# Reading a Helical Interface on an ECF Sigma Factor

The most distinctive residue of this site is a tryptophan, the only one in the whole target. It stands on a helical surface beside a phenylalanine, with other greasy side chains around them and acidic ones close by. A binder here has to satisfy both characters, oily and negatively charged. The target is an RNA polymerase sigma-70 factor of the ECF subfamily, from Eubacteriales; sigma factors guide RNA polymerase to promoters. The binder is a three-helix miniprotein of 65 residues.

Target sequence: MDDKALLARIGQNDVRSFGKLIDRYSRYVTAIICRVAGNALSHEDIEEVASDVFIKIWQNRGSIVLESDSLRPYLARTAKNMALNKLRDTRYHNGLPLDLEIIPEGGSSELEQFETREAIHAAISTLGEPDRELFIRRYILSEQVKSLAERFRLNRNTVATRLARARKRLANILKEGEAGNG

Starting binder sequence: MSLSEDDKKVAEEFLREMLEELAKQPPGSPEAQFTQEMISRLIKAKINGNAEEVLRVIVEARLNR

Every structure and every outcome below is computed; what is described is an expected change in binding, not one observed at the bench. Each mutant is compared with the current lead, the best design so far. The tryptophan is the target's Trp58, and its phenylalanine neighbour is Phe18. At the outset, the modelling cannot place the starting binder on the target with any confidence.

## Helix 3 and the outer face of helix 1

The first mutant carries one replacement, glutamate 52 to aspartate, in the binder's helix 3. It is a poorer predicted binder than the starting design, which remains the current lead. The replacement keeps the negative charge and shortens the side chain. Since neither version has a trustworthy placement on the target, there are no contacts from which to explain the drop.

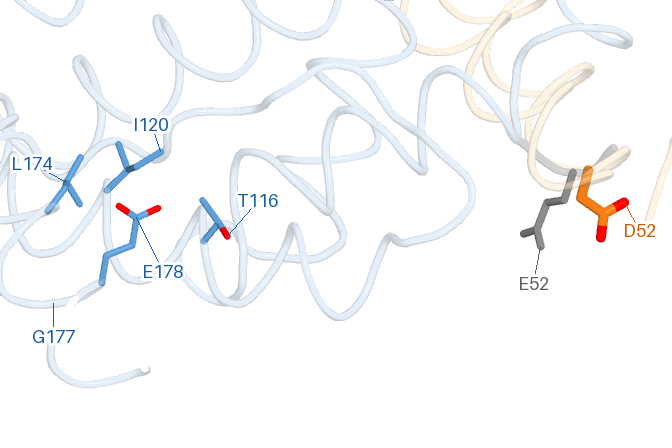
The binder replacement glutamate 52 to aspartate, with the old side chain in gray, the new one in orange and the target's Thr116, Ile120, Leu174, Gly177 and Glu178 in blue. Here and below, any dashes link polar atoms that lie close in one sampled model; the text follows the consensus of the predictions, so the two can differ.

The next mutant combines methionine 1 to serine, in the loop at the start of the chain, with glutamate 12 to aspartate in helix 1. Together they are predicted to boost binding by a large margin, and both are carried forward in the new current lead. The model now settles into a confident pose. Ser1 makes no lasting contact with the target, while Asp12 lies near the target's Asp23, where two negative charges should repel. The visible contacts therefore don't account for the gain, and the pair gives no way to divide the credit.

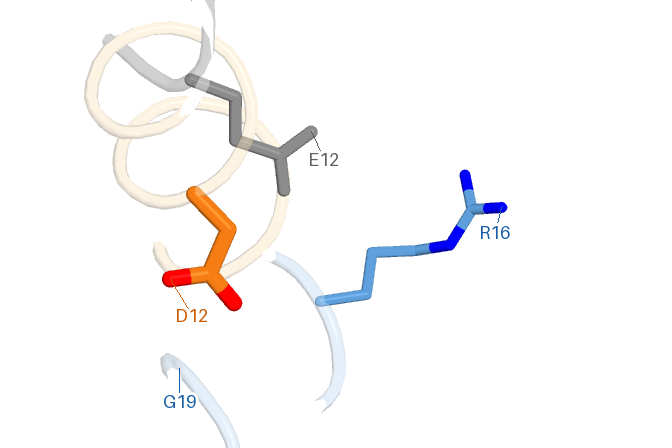
The binder replacement glutamate 12 to aspartate, shown with the target's Arg16 and Gly19.

Position 52 returns in a mutant with glutamate 52 to histidine. This is a far poorer predicted binder, and the current lead stands. In the lead, Glu52 only grazes the target's Gln113 and Ile120; with histidine, the confident placement disappears. Histidine gives up the acid's full negative charge, which may matter, but such light contacts are thin grounds for so large a loss.

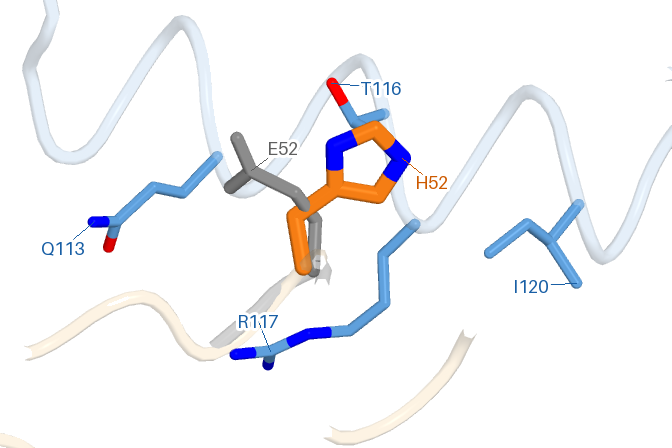
The binder replacement glutamate 52 to histidine, laid onto the earlier design's pose, with the target's Gln113, Thr116, Arg117 and Ile120.

In helix 1, the replacement of aspartate 7 to tyrosine is predicted to diminish binding severely, so it is not kept. Asp7 has no stable partner on the target in the current lead, yet the tyrosine mutant has no reliable pose at all. A small charged side chain has become a large aromatic one, but the contacts do not show why that should be so costly.

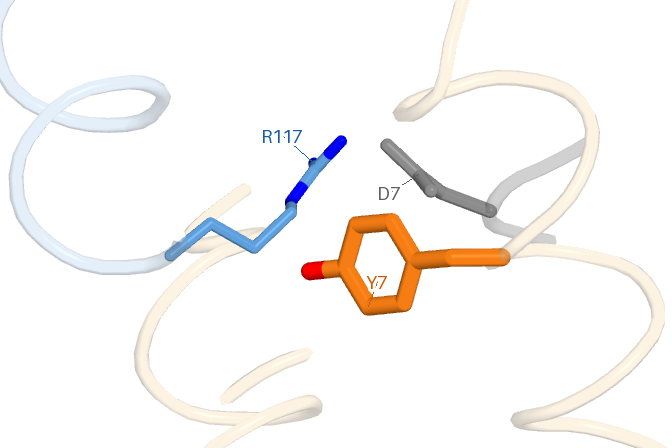
The binder replacement aspartate 7 to tyrosine, laid onto the earlier design's pose, with the target's Arg117.

## The Val15 edge and the Ser51 contact

The following mutant pairs arginine 16 to leucine, in helix 1, with asparagine 64 to threonine, near the end of helix 3. It is a much poorer predicted binder, and the current lead is unchanged. Arg16 rests against the target's Val15, whereas Asn64 has no settled contact; in the mutant the pose is no longer credible. Losing the positive charge at position 16 may contribute, but the two replacements were not separated.

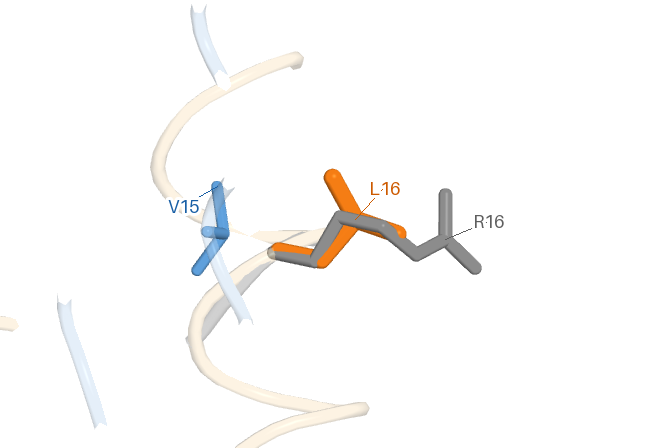
The binder replacement arginine 16 to leucine, laid onto the earlier design's pose, with the target's Val15.

On helix 2, serine 40 to arginine leaves predicted binding essentially level, and the current lead is retained. Ser40 forms two hydrogen bonds to the target's Ser51, one of them through its own backbone. Arg40 keeps that backbone bond, lies along the target's Glu48 and Ile55, and adds salt bridges to Glu48 and Asp52. The pose moves, however: binder Lys44 loses its packing against Glu48 and Ser51, and binder Arg62 loses a hydrogen bond to the backbone of the target's Tyr139. The likely reading is that new charge pairing is offset by contacts given up elsewhere.

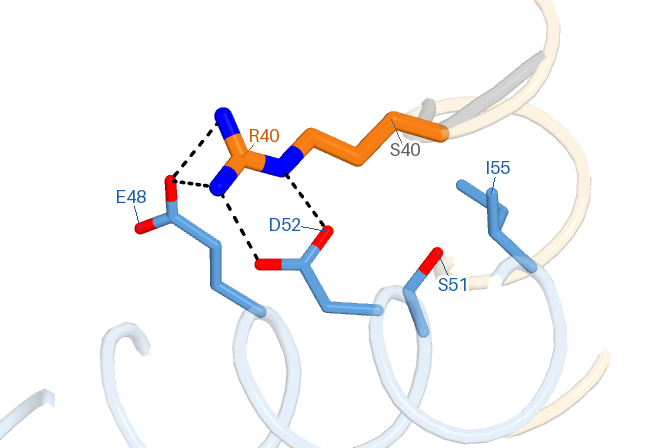
The binder replacement serine 40 to arginine, with the old binder laid onto the new pose and the target's Glu48, Ser51, Asp52 and Ile55.

## The Phe18 and Trp58 surface and the Asp23 corner

Now leucine 19 to isoleucine, in helix 1, is joined by leucine 55 to lysine in helix 3. The mutant is a poorer predicted binder, and neither replacement is adopted. Ile19 still covers the target's Val15, Phe18 and Trp58, just as Leu19 does. Leu55 sits against the target's Ile120, but Lys55 finds no stable partner. The pose also shifts, removing binder Arg62 from Tyr139 and binder Leu63 from Arg167. A charged lysine is a poor match for an oily isoleucine, which may explain part of the decline, though the pair leaves this unproven.

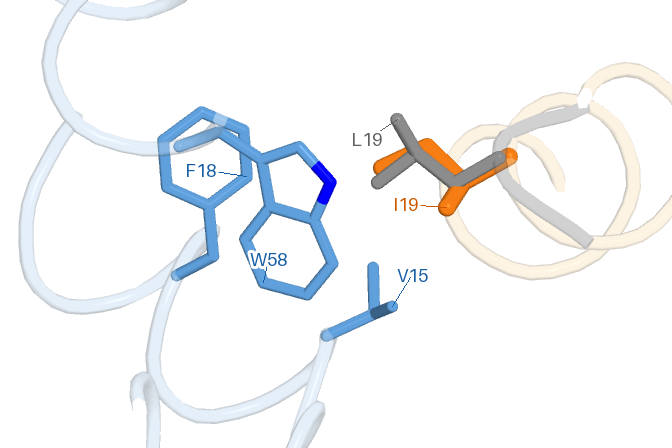
The binder replacement leucine 19 to isoleucine, with the target's Val15, Phe18 and Trp58.

Lysine 46 to isoleucine, in helix 2, comes with glycine 49 to leucine in the loop that follows. This mutant is predicted to diminish binding drastically, and the current lead stays in place. Lys46 lies against the target's Gly19 and Ile22 and forms a salt bridge with Asp23; Gly49 has no steady contact. The mutant has no dependable pose. Isoleucine cannot pair with Asp23, a plausible part of the cause, but the leucine in the loop could also be responsible.

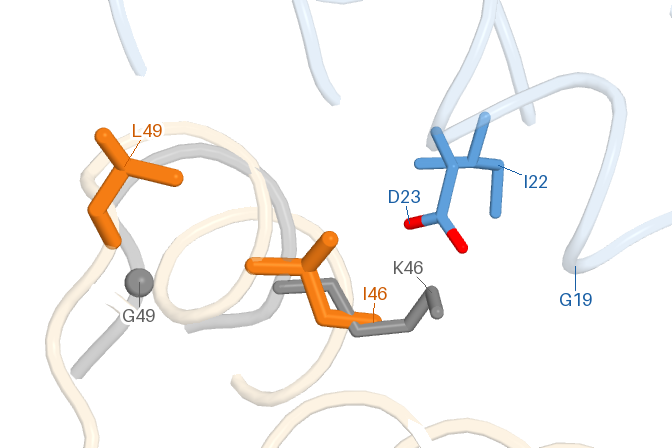
The binder replacements lysine 46 to isoleucine and glycine 49 to leucine, with the target's Gly19, Ile22 and Asp23.

Another mutant joins leucine 15 to isoleucine, in helix 1, with leucine 63 to alanine in helix 3. It is a poorer predicted binder and is set aside. Ile15 still meets the target's Val15 and Phe18, but Ala63 no longer reaches Arg167 and Leu170, which Leu63 touches. As the pose shifts, binder Lys46 gains a hydrogen bond to the backbone of Gly19 but leaves Ile22, while binder Ile43 leaves Phe18 and binder Ile47 leaves Phe54. Alanine's smaller size fits the loss at position 63; the effect of each replacement alone remains unknown.

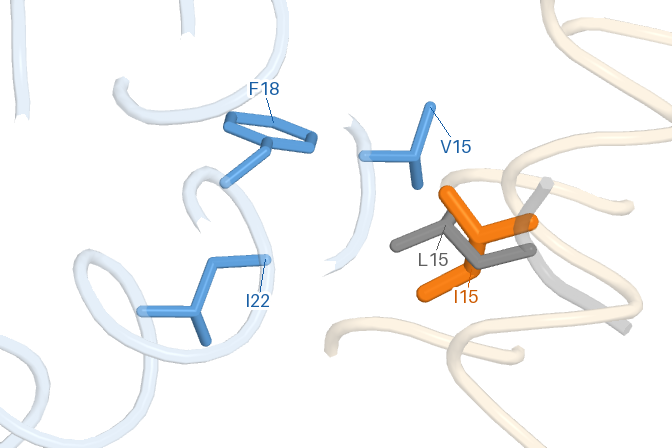
The binder replacement leucine 15 to isoleucine, with the target's Val15, Phe18 and Ile22.

## Helix 2 against Glu47 and Glu48

A single replacement, leucine 42 to valine in helix 2, gives a better predicted binder and becomes part of the new current lead. Neither side chain holds a steady contact with the target. The pose shifts, and the contacts of binder Arg62 with Tyr139 and binder Leu63 with Arg167 disappear. The gain belongs to this replacement, but the listed contacts do not explain it.

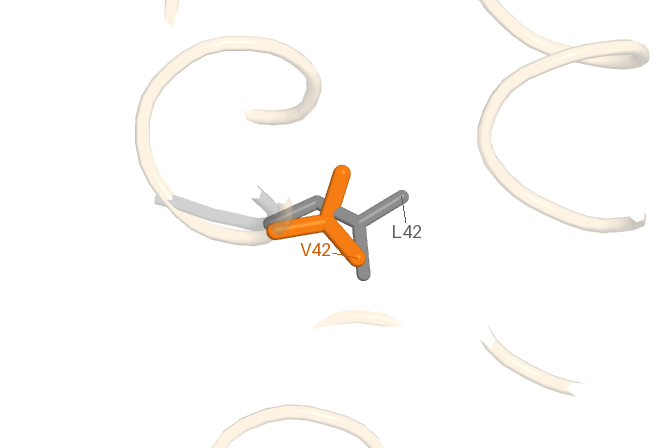
The binder replacement leucine 42 to valine, with the old binder laid onto the new pose and no target residue close enough to be drawn.

Two positions along, lysine 44 to methionine is predicted to diminish binding greatly, so lysine stays. Lys44 lies against the target's Glu47, Glu48 and Ser51. Met44 still touches both glutamates but not Ser51, and the pose moves. Methionine is flexible and oily but uncharged, so the probable loss is the attraction between lysine's positive charge and the two acids.

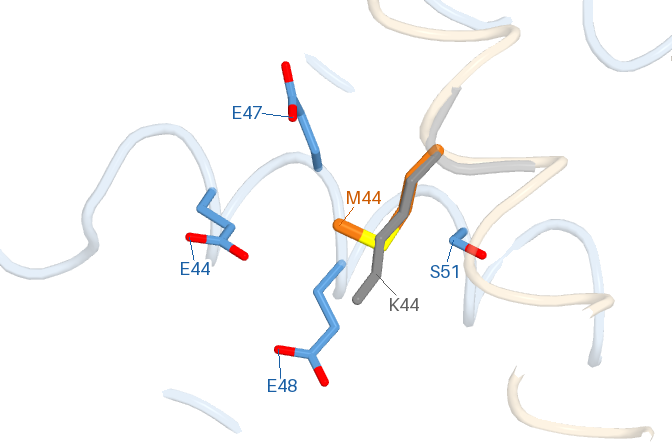
The binder replacement lysine 44 to methionine, with the old binder laid onto the new pose and the target's Glu44, Glu47, Glu48 and Ser51.

Lysine 9 to arginine, in helix 1, is next combined with glutamine 36 to tyrosine at the start of helix 2. The result is a far poorer predicted binder, and the current lead holds. Position 9 has no lasting contact with either side chain. Tyr36 gains what Gln36 lacks, a hydrogen bond to the target's Asp52 and packing against Ile55. Yet the shifted pose costs binder Ser40 its backbone hydrogen bond to Ser51 and binder Ile43 its contact with Phe18. Those losses may outweigh the local gain.

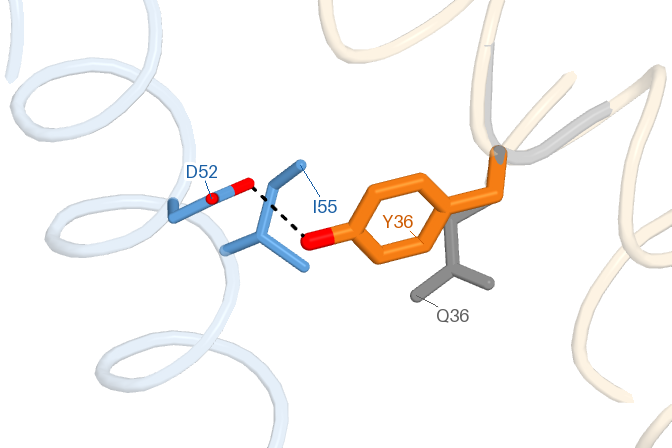
The binder replacement glutamine 36 to tyrosine, with the old binder laid onto the new pose and the target's Asp52 and Ile55.

Arginine 16 to lysine, in helix 1, and asparagine 48 to threonine, at the end of helix 2, arrive together. The mutant is a better predicted binder, and both replacements enter the new current lead. Lys16 remains against the target's Val15 and keeps the positive charge. Thr48 still rests on Glu47 but gives up the hydrogen bond Asn48 makes there. With the pose shifted, binder Ile47 gains contact with Ser51, which may help offset that loss. The benefit cannot be assigned to either replacement alone.

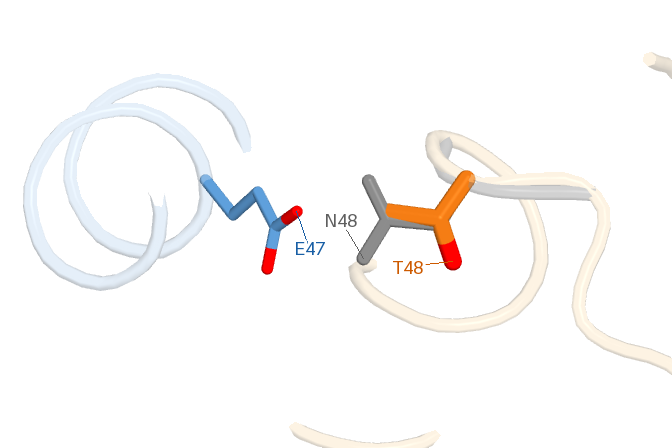
The binder replacement asparagine 48 to threonine, with the old binder laid onto the new pose and the target's Glu47.

## Val15, Phe18 and Ile55 in the new setting

Leucine 15 to isoleucine appears again, this time with glutamate 53 to asparagine in helix 3. Predicted binding falls sharply, and the current lead is kept. Ile15 retains the contacts of Leu15 with the target's Val15 and Phe18, and position 53 has no steady contact before or after. Binder Lys46 exchanges its packing against Gly19 for a hydrogen bond to that residue's backbone. Nothing here clearly explains so large a fall, and the two replacements remain entangled.

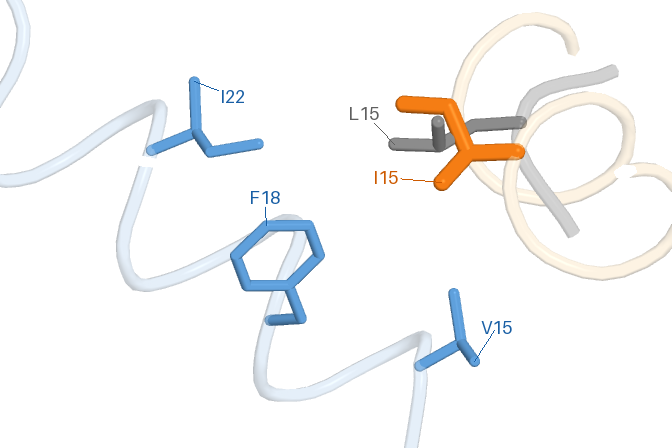
The binder replacement leucine 15 to isoleucine, with the target's Val15, Phe18 and Ile22.

Lysine 9 to arginine and glutamine 36 to tyrosine are also tested together on this lead. Here the mutant is predicted to bind about as well as its parent, and the lead does not change. Tyr36 again bonds to the target's Asp52 and lies against Ile55. Binder Leu55 gains contact with Ile140, while binder Ile47 loses Ser51. The local contacts match those of the same pair on the previous lead, so the milder result probably reflects the surrounding design.

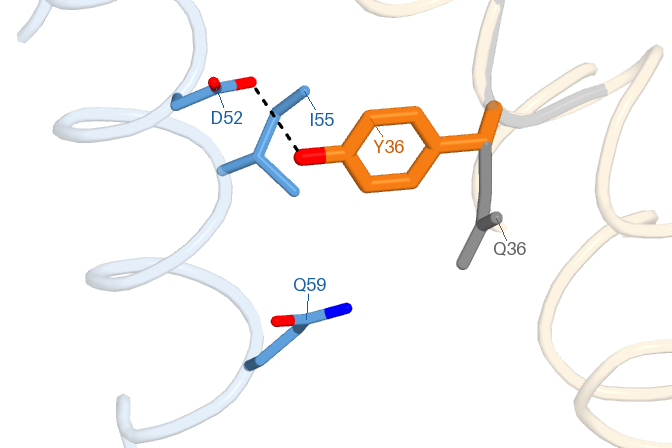
The binder replacement glutamine 36 to tyrosine, with the old binder laid onto the new pose and the target's Asp52, Ile55 and Gln59.

## The assembled interface

The best design overall is the lead carrying serine 1, aspartate 12, lysine 16, valine 42 and threonine 48. It is a far better predicted binder than the starting design, with a confidently modelled interface.

Final binder sequence: SSLSEDDKKVADEFLKEMLEELAKQPPGSPEAQFTQEMISRVIKAKITGNAEEVLRVIVEARLNR

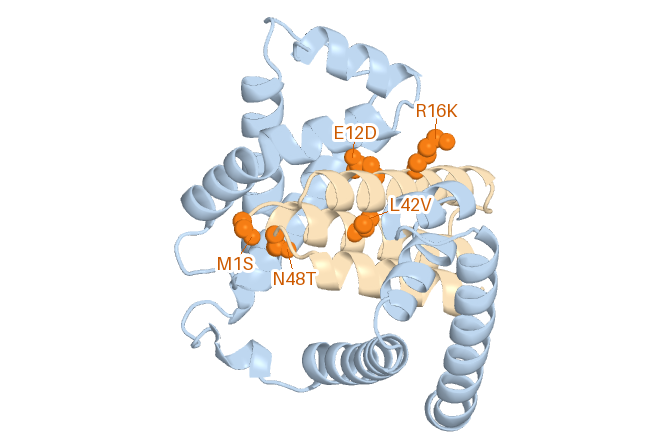
The whole final complex, with the target in pale blue, the binder in pale orange and the side chains that differ from the start as orange spheres.

## What this target wants from a binder

The predictions favor an oily core from helices 1 and 2. Binder Leu15 and Leu19 cover the target's Val15 and Phe18, with Leu19 also reaching Trp58. Binder Ile39, Ile43 and Ile47 fill the surface around Phe18, Ile22, Phe54 and Ile55. Leucine looks the safer choice at positions 15 and 19, although isoleucine was tried there only alongside other changes.

Around that core, the predictions favor positive charge facing the target's acids. Lysine 44, beside Glu47, has the clearest support, because its replacement was tested alone. Lysine 46, paired with Asp23, looks equally suitable, though less firmly shown. At position 16, the basic residues arginine and lysine both appear in leads, while leucine appears only in a failing pair. Small polar residues suit positions 40 and 48, where serine bonds to Ser51 and threonine rests on Glu47.

The predictions advise against removing the lysine at 44, placing tyrosine at 7, or changing glutamate 52, even though the contacts at 7 and 52 explain little. They also caution against judging a replacement by its new contacts alone: arginine 40 and tyrosine 36 both gain partners on the target, yet neither mutant improves on its lead.